Designing an antibody against a DUF6668 family protein

The target is a DUF6668 family protein from Actinomycetes, and the sequence used may be just one domain of it. The binder is an antibody Fv, made of a heavy and a light variable domain.

Target sequence: MPQPSYGLPVAAASMAPHGGWLWLGCHGGAGVSSLAHAVPGGLDAERLWPAPGAFRHPVVLVCRSHAAGLTAAQTAARQWASGAVPGADLLGLVVVADAPGALPRPLKDLLQLIRGGFPRTWLAPWVDAWRLGEPPAAHLPRQLQPLRRELAHLTGRQHG

Starting design: VH: EVQLVESGGGLVQPGGSLRLSCAASGFTIRSYIIHWVRQAPGKGLEWVAKIVEFIEITYYADSVKGRFTISADTSKNTAYLQMNSLRAEDTAVYYCSRELSWDSEQISDYWGQGTLVTVSS VL: DIQMTQSPSSLSASVGDRVTITCRASQDIYIYVAWYQQKPGKAPKLLIYSSDELQSGVPSRFSGSRSGTDFTLTISSLQPEDFATYYCQQVYEGLEWTFGQGTKVEIK

Co-folded model of the target and the binder:
Amino acid sequence: MPQPSYGLPVAAASMAPHGGWLWLGCHGGAGVSSLAHAVPGGLDAERLWPAPGAFRHPVVLVCRSHAAGLTAAQTAARQWASGAVPGADLLGLVVVADAPGALPRPLKDLLQLIRGGFPRTWLAPWVDAWRLGEPPAAHLPRQLQPLRRELAHLTGRQHG
Amino acid sequence: EVQLVESGGGLVQPGGSLRLSCAASGFTIRSYIIHWVRQAPGKGLEWVAKIVEFIEITYYADSVKGRFTISADTSKNTAYLQMNSLRAEDTAVYYCSRELSWDSEQISDYWGQGTLVTVSS
Amino acid sequence: DIQMTQSPSSLSASVGDRVTITCRASQDIYIYVAWYQQKPGKAPKLLIYSSDELQSGVPSRFSGSRSGTDFTLTISSLQPEDFATYYCQQVYEGLEWTFGQGTKVEIK
């Protein structure tokens, strides 16, 4: 099976359905661990697209809100939109804040355009409580509530 | 002033082709998301395609996938819809529309006046 | 695969009437609904976004509301220029736009 010429690579072997979704970091340090604790039900696929097979695996991409992270997300969106990774059923992108405070204008502008390449986009704000060791479920950011609801709905349909 | 002007509509036989144009002024199409939406006579609005020129991504409705191609020429500030293998059900007024870039919403803030495509023997 | 079911398909009303149009989403889409007005021979015009936010230049007689997956457009006192067709749109799924079927508001 040929590997994509750019972007994230594809896993060597197919996997059986697991009932949830795959978290794919668009780059190293994307924030999958904190997300996985706050929104259980996904497997960490690291940075590998699922291999093609009889089943298309639900995927949620994850990036940080800095320029390199948003650029990595753009590259992944182009991979998926081009049909180069047919084993994936892309559910959306989570953008994890890399610092407290509002995004600078250039990054806001880039994010607005990148959102057009994804079925759904969620913003995970900076959460100081997670750094202080408080339970992630007790501090679910308001912006992640749609993510939880939609993933529960979409993975229920993927089981059927 | 922001304007979108569609052109290229007309009468065409089933199986034929047309290319629609959406000429933009007052903004740069590379910095916005452009959509095509159609409306059959007496019917509702149906989304057709979008292009995010800056990131080089296109998406299509299932009803037109494989037959229609959206593109853009930034030097002419114009988006295009190439329509091939036309069918009677493609008869509609075709609008181009600019997506408003709000933080969390993908809504339209400008539409052209439309161009009519009639597919009939 | 979000479906937007709009009702009624048409209604007749007089100038001054209160008009209510409903759009039901097939799943929870939070506040992510827009409303458009379209007059014959014209392109749609955005009225409401985020379920209840008025677009600039839209008269205050237009309002939007949400109750769960039910979204409502209300015209508090119908004016002659408000006879048109109205569409809801979901903007929760960002790959494509999904419109309701439309509601034609006619002179009684």

The site combines helical stretches of the target, around Q74 to A81 and L110 to G117, with the loop at F118 and P119 and the strand residue R120. At the start, heavy CDR-H2 lies against the helices and light CDR-L3 meets the loop and strand. Binder residues are labelled heavy or light and numbered sequentially along each chain; unlabelled residues belong to the target.

Nothing here is measured: every structure and every effect is predicted. Each mutant is built from, and compared with, the best design so far, called the reference.

1. Problem: Is the mutant with heavy V52L, light Y30D and light G94M predicted to bind the target worse? Solution: Yes, far worse, and the reference stays. In the reference, heavy V52 rests against G116, light Y30 grazes R149, and light G94 makes a backbone-to-backbone hydrogen bond with P119. The mutant cannot be placed reliably on the target. Leucine and methionine may crowd these close approaches to the target backbone, but the three effects cannot be separated.

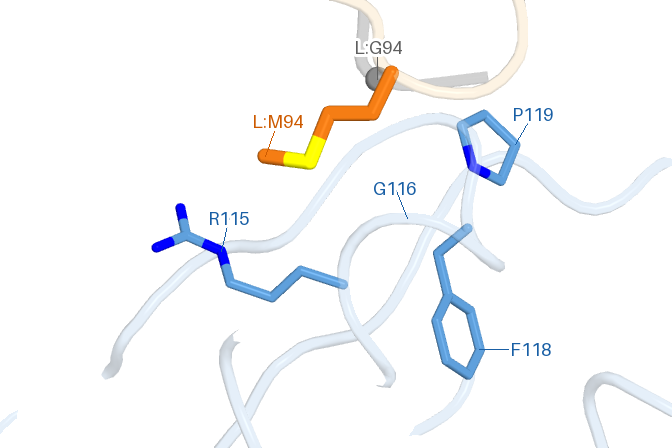
Light G94M beside target R115, G116, F118 and P119, with the old side chain gray, the new one orange and target residues blue. Dashes in these pictures mark polar contacts in a single prediction; the description keeps to bonds found in a majority of the models.

2. Problem: Assuming a mutant with heavy K50R, heavy I57Y and light Y30W were built, would it be expected to outbind the reference? Solution: Probably not; it would fall far short, so it is dropped. Heavy K50 hydrogen-bonds to the G116 backbone, and heavy I57 sits against A77, R78 and A81. All three replacements, including tryptophan near R149, are larger and may not fit, though the model offers no trustworthy complex to inspect.

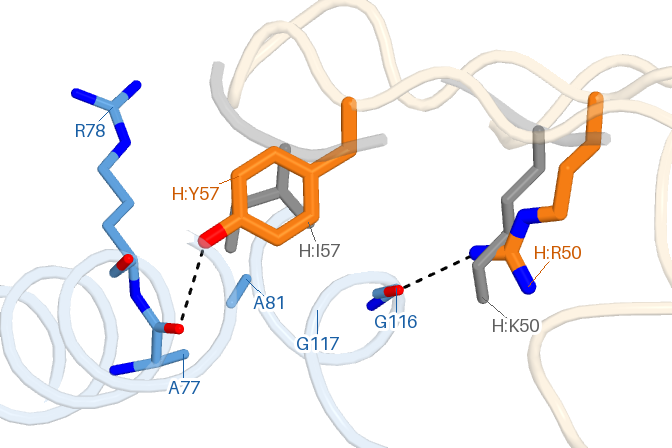
Heavy I57Y and K50R with target A77, R78, A81, G116 and G117.

3. Problem: If heavy K50R, heavy I55V and light Y30R were adopted, would they be worth keeping? Solution: No, predicted binding declines steeply, and no dependable arrangement emerges. Valine shortens heavy I55, which touches Q74 and I114, while arginine at light 30 brings positive charge near R149. Heavy K50R appears in this mutant and the previous one, so the bond to G116 may favor lysine, but other mutations accompany it both times.

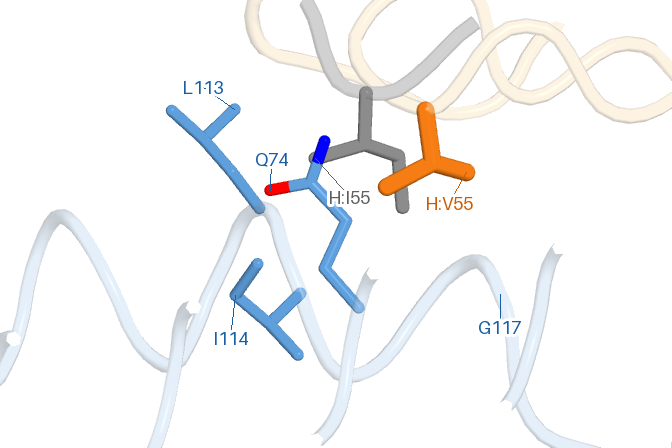
Heavy I55V with target Q74, L113, I114 and G117.

4. Problem: Do heavy D103Q, light Y30I and light G94Y give better predicted affinity than the reference has? Solution: No, much poorer affinity, with the binding mode unresolved, so the reference stands. Heavy D103 bonds to Q112 and R115 through its backbone, which glutamine could in principle also do. Light 30 loses its ring, and light 94 again receives a large side chain beside P119, a plausible but unproven source of crowding.

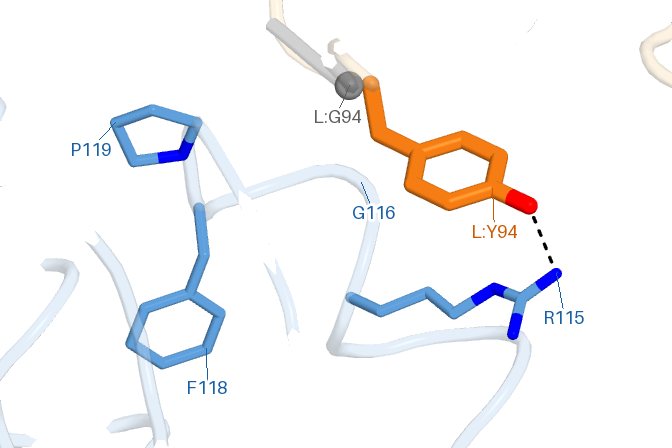
Light G94Y with target R115, G116, F118 and P119.

5. Problem: What is the predicted binding outcome of light Y30F? Solution: An improvement, and this mutant becomes the reference. Where tyrosine only brushes R149, phenylalanine settles against both R149 and E150. Charged side chains have nonpolar stems, and removing the hydroxyl probably lets the ring lie along them without burying a polar group. As the only mutation, it earns the credit.

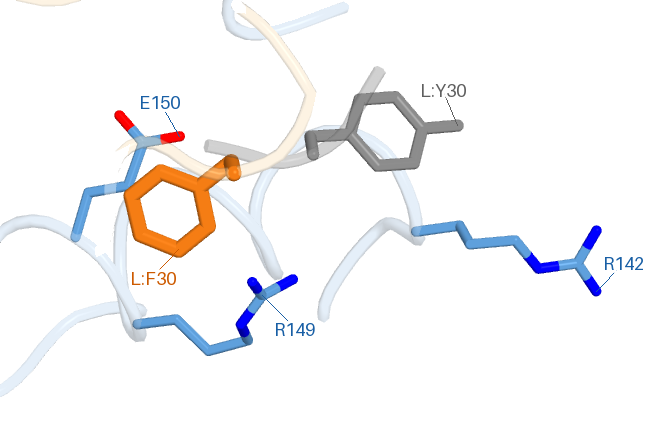
Light Y30F with target R142, R149 and E150.

6. Problem: Is the mutant with heavy I33V, heavy I55F and light Y92F predicted to improve on the reference? Solution: Yes, an improvement, and all three are carried forward. Heavy F55 retains the contacts with Q74 and I114 and adds L110 and L113, a nonpolar patch that suits a broad ring. Light F92 still lies against R120 and E150, now reaches H153 and L154, and bonds to R120 through its backbone. Heavy V33 remains marginal. Elsewhere, light Y32 gains a hydrogen bond to R120 and heavy K50 and Q106 gain packing, while heavy I57 and Y59 lose some. The two phenylalanines are the likeliest contributors, though neither is tested alone.

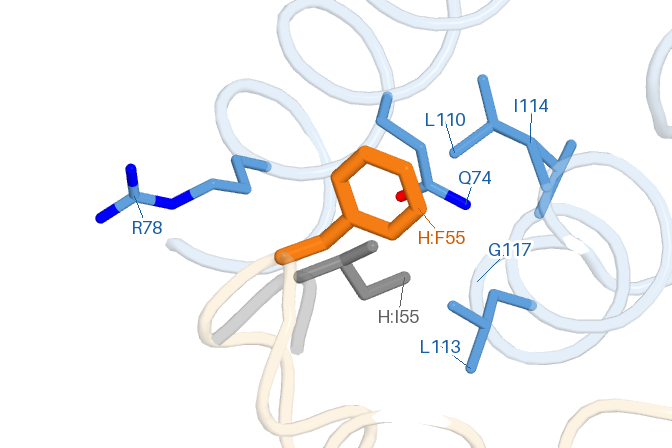
Heavy I55F with target Q74, R78, L110, L113, I114 and G117.

7. Problem: Is the mutant with heavy E56T, heavy S101W and light Y32K predicted to bind worse? Solution: Yes, far worse; it finds no convincing placement and is discarded. Threonine cannot replace the salt bridge from heavy E56 to R78. Tryptophan adds bulk where heavy S101 skims Q112 and R115. Light Y32 both packs against and hydrogen-bonds to R120 and E150, a double role that lysine seems ill suited to fill. Any of these could be responsible.

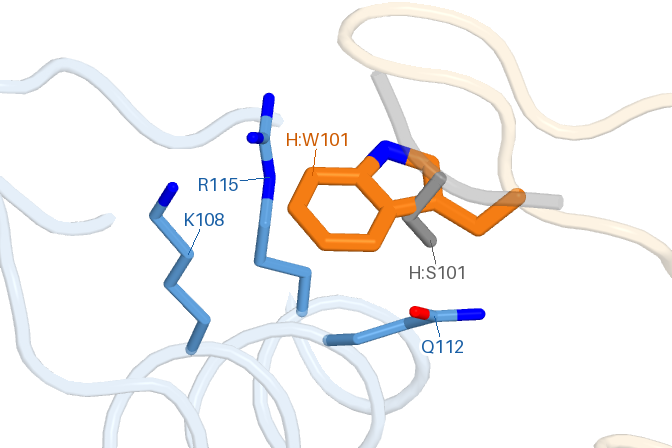
Heavy S101W with target K108, Q112 and R115.

8. Problem: Assuming a mutant with heavy R30H, heavy D103E and light F92Q were built, would it be expected to outbind the reference? Solution: Probably not; it would fall far short, and the reference is unchanged. Heavy R30 hardly reaches L113, and heavy D103 by now has no lasting contact. Although the modelled complex is too uncertain to read, light F92Q is the natural suspect, since it puts a flexible polar group where a ring spans R120, E150, H153 and L154.

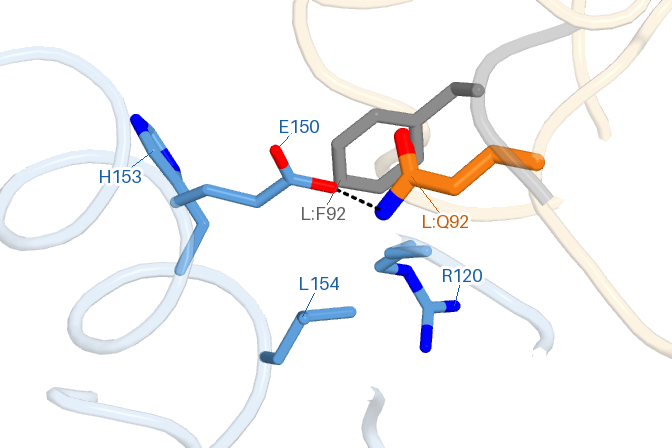
Light F92Q with target R120, E150, H153 and L154.

9. Problem: If heavy F54H were adopted, would it be worth keeping? Solution: Not especially; predicted binding barely changes, so the reference keeps phenylalanine. Histidine holds on to L113 but gives up L110. Heavy I57 regains A77, while heavy K50 loses packing against G116, and heavy S104 and Q106 lose contacts with R115. The position apparently tolerates a smaller, more polar ring, perhaps because heavy F55 also covers L110 in the reference.

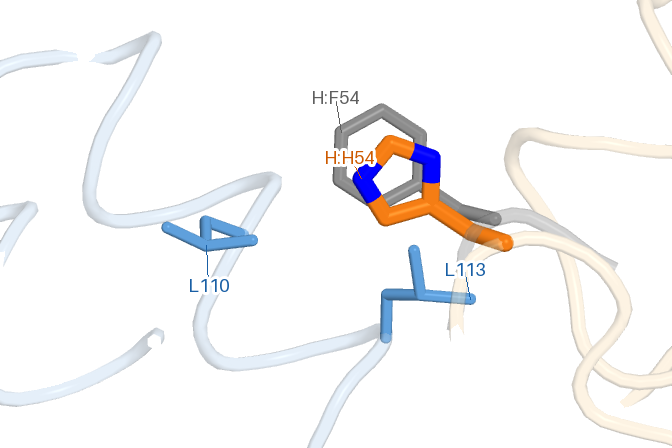
Heavy F54H with target L110 and L113.

10. Problem: Do heavy S104R, light Y32F and light F92R give better predicted affinity than the reference has? Solution: No, much poorer affinity, with no credible fit, and none is kept. Heavy S104 bonds to R115 through its backbone and light F92 lies against R120, so both new arginines may meet like charges. Light Y32F removes the hydroxyl available for bonding to R120 and E150. A swap that helps at light 30 need not help where the hydroxyl has partners.

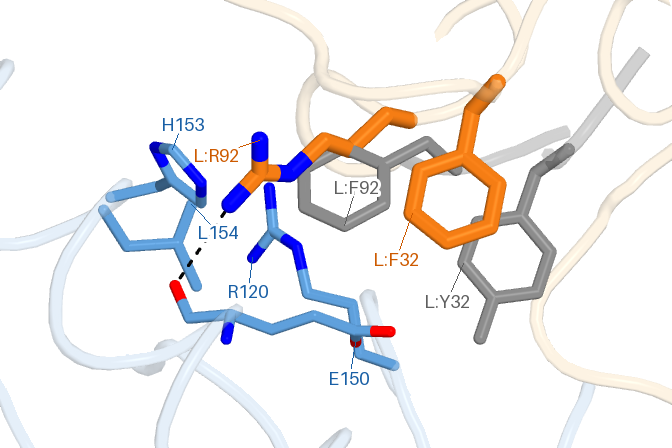
Light F92R and Y32F with target R120, E150, H153 and L154.

11. Problem: What is the predicted binding outcome of light F30Y, light F92Y and light L95G? Solution: A large reduction, so the reference remains. Two mutations restore the starting tyrosines, undoing earlier accepted changes near E150 and H153. The third strips away the leucine that nestles against W80, F118 and P119. The starting design docks with both tyrosines, so losing this hydrophobic contact may be why the mutant has no well-defined position.

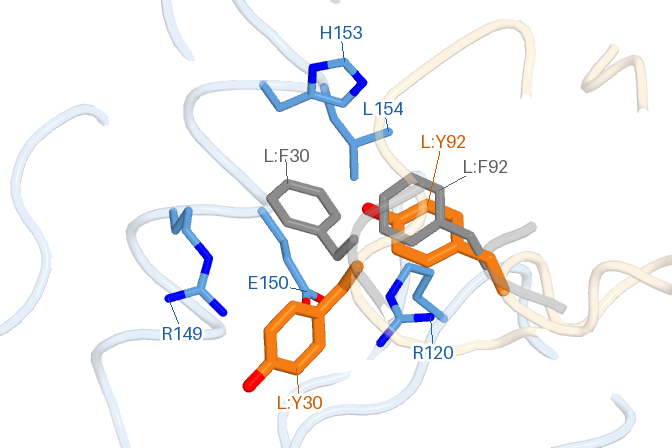
Light F92Y and F30Y, overlaid on the reference pose, with target R120, R149, E150, H153 and L154.

12. Problem: Is the mutant with heavy W102S, light V91T and light G94S predicted to improve on the reference? Solution: Yes, an improvement, and it takes over as the reference. Heavy 102 stays at the fringe of R115 and light 91 at the fringe of R120. Light S94 preserves the backbone bond with P119, suggesting that a small side chain fits here. Heavy S104 loses its bond to R115. These contacts do not explain the gain.

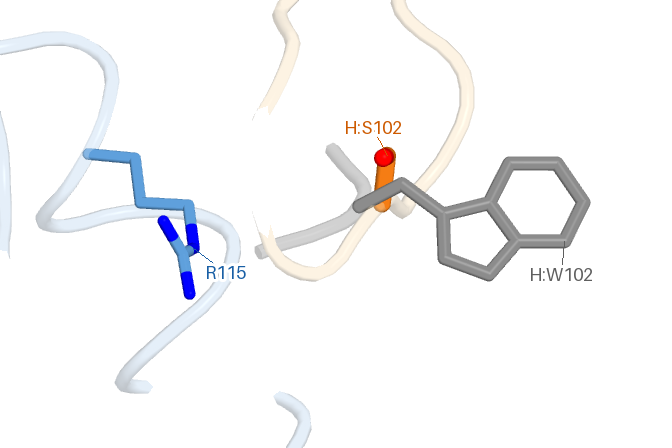
Heavy W102S with target R115.

13. Problem: Is the mutant with heavy S102F, light F30R and light T91N predicted to bind worse? Solution: Yes, far worse; its placement is unreliable and it is set aside. Heavy S102 and light T91 have only glancing contacts, whereas light F30 lies across R149, E150 and H153. Arginine could pair with E150, but it gives up the ring and may be repelled by R149, making light F30R the likeliest cause.

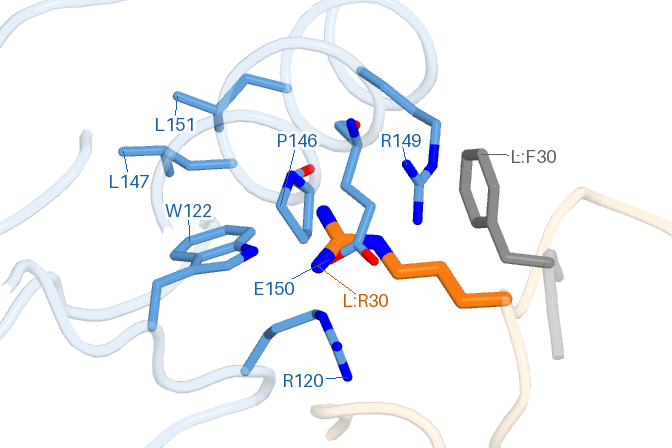
Light F30R, overlaid on the reference pose, with target R120, W122, P146, R149 and E150.

14. Problem: Assuming a mutant with heavy Y32F, heavy F55Y and light Y32N were built, would it be expected to outbind the reference? Solution: Probably not; it would fall short, and it is not retained. Heavy 32 just brushes L113 either way. Heavy Y55 keeps Q74, L110 and I114 but loses L113. Light N32, probably too short, makes none of tyrosine's contacts with R120 and E150. Heavy F54, heavy S101 and light F30 also lose packing, so the cost may be spread over both chains.

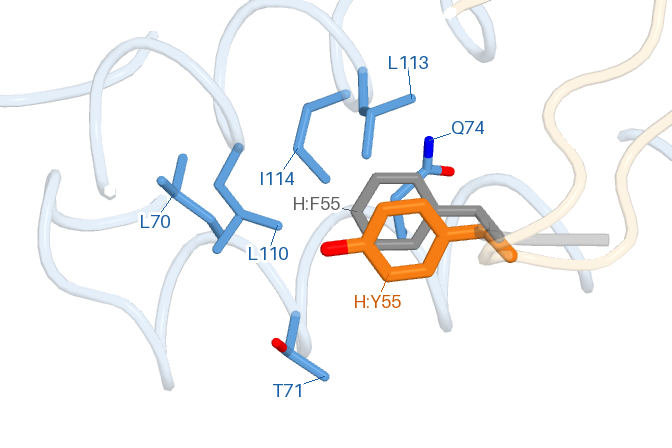
Heavy F55Y with target L70, T71, Q74, L110, L113 and I114.

15. Problem: If heavy S31A, heavy Y59T and heavy S104N were adopted, would they be worth keeping? Solution: No, predicted binding declines. Heavy Y59 rests against A81 and G117 and hydrogen-bonds to the G117 backbone; threonine has a hydroxyl too, but apparently lacks the reach and makes no stable contact. Heavy A31 stays peripheral. New hydrogen bonds from the heavy N104 backbone to R120 and from light S94 to the P119 backbone seem unable to compensate.

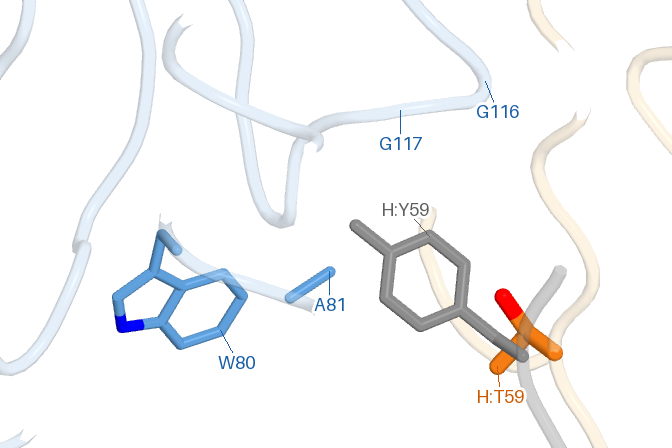
Heavy Y59T with target W80, A81, G116 and G117.

16. Problem: Do heavy L100I, light V33L and light E93D give better predicted affinity than the reference has? Solution: Yes, better affinity, and all three are kept. Heavy I100 newly grazes Q112, light 33 stays away from the target, and light 93 only skims P119 before and after. The clearer change is next door, where light S94 gains hydrogen bonds to the backbone of F118 and P119, although heavy F54 loses L110. The mutations may act indirectly by adjusting loop shape.

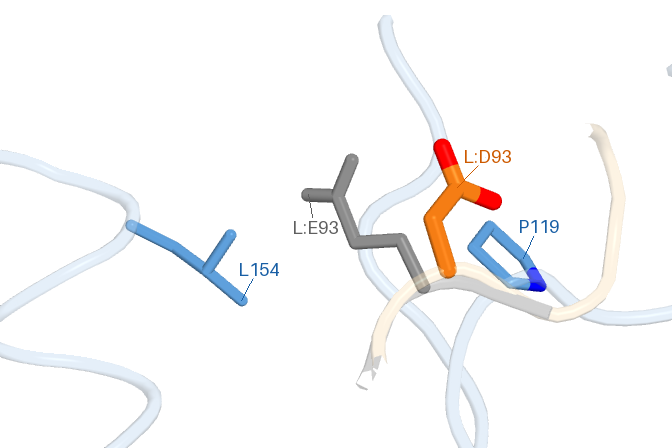
Light E93D with target P119 and L154.

The best design overall is mutant 16, which is predicted to bind far better than the start and has a confidently modelled interface. It carries heavy I33V, I55F, L100I and W102S, and light Y30F, V33L, V91T, Y92F, E93D and G94S.

Final design: VH: EVQLVESGGGLVQPGGSLRLSCAASGFTIRSYVIHWVRQAPGKGLEWVAKIVEFFEITYYADSVKGRFTISADTSKNTAYLQMNSLRAEDTAVYYCSREISSDSEQISDYWGQGTLVTVSS VL: DIQMTQSPSSLSASVGDRVTITCRASQDIFIYLAWYQQKPGKAPKLLIYSSDELQSGVPSRFSGSRSGTDFTLTISSLQPEDFATYYCQQTFDSLEWTFGQGTKVEIK

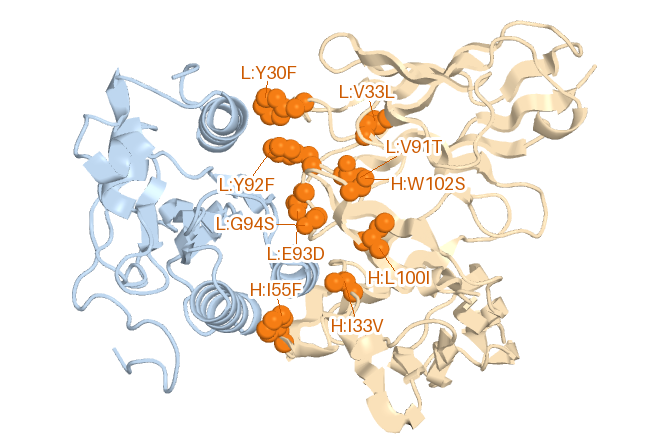
The whole final complex, with the target pale blue, the binder pale orange and side chains that differ from the start as orange spheres.

On the heavy chain, the predictions favor phenylalanine at 55 over Q74, L110, L113 and I114, flanked by nonpolar V52 and I57, with either phenylalanine or histidine at 54. They also favor retaining heavy K50 and Y59, whose long side chains hydrogen-bond to the target backbone at G116 and G117.

On the light chain, they favor phenylalanines at 30 and 92 against the surface formed by R120, R149, E150, H153 and L154, and tyrosine at 32 to bond with R120 and E150. Light 94 appears to need a small residue, with serine able to bond to the target loop, and light 95 a hydrophobic one against W80, F118 and P119.

The predictions disfavor mutants that add bulk beside the G116 to P119 backbone, place arginine near the target's own arginines, or trade contacting rings for short or charged side chains. These warnings come from combined mutations, so they are less certain than the isolated predicted gain from light Y30F.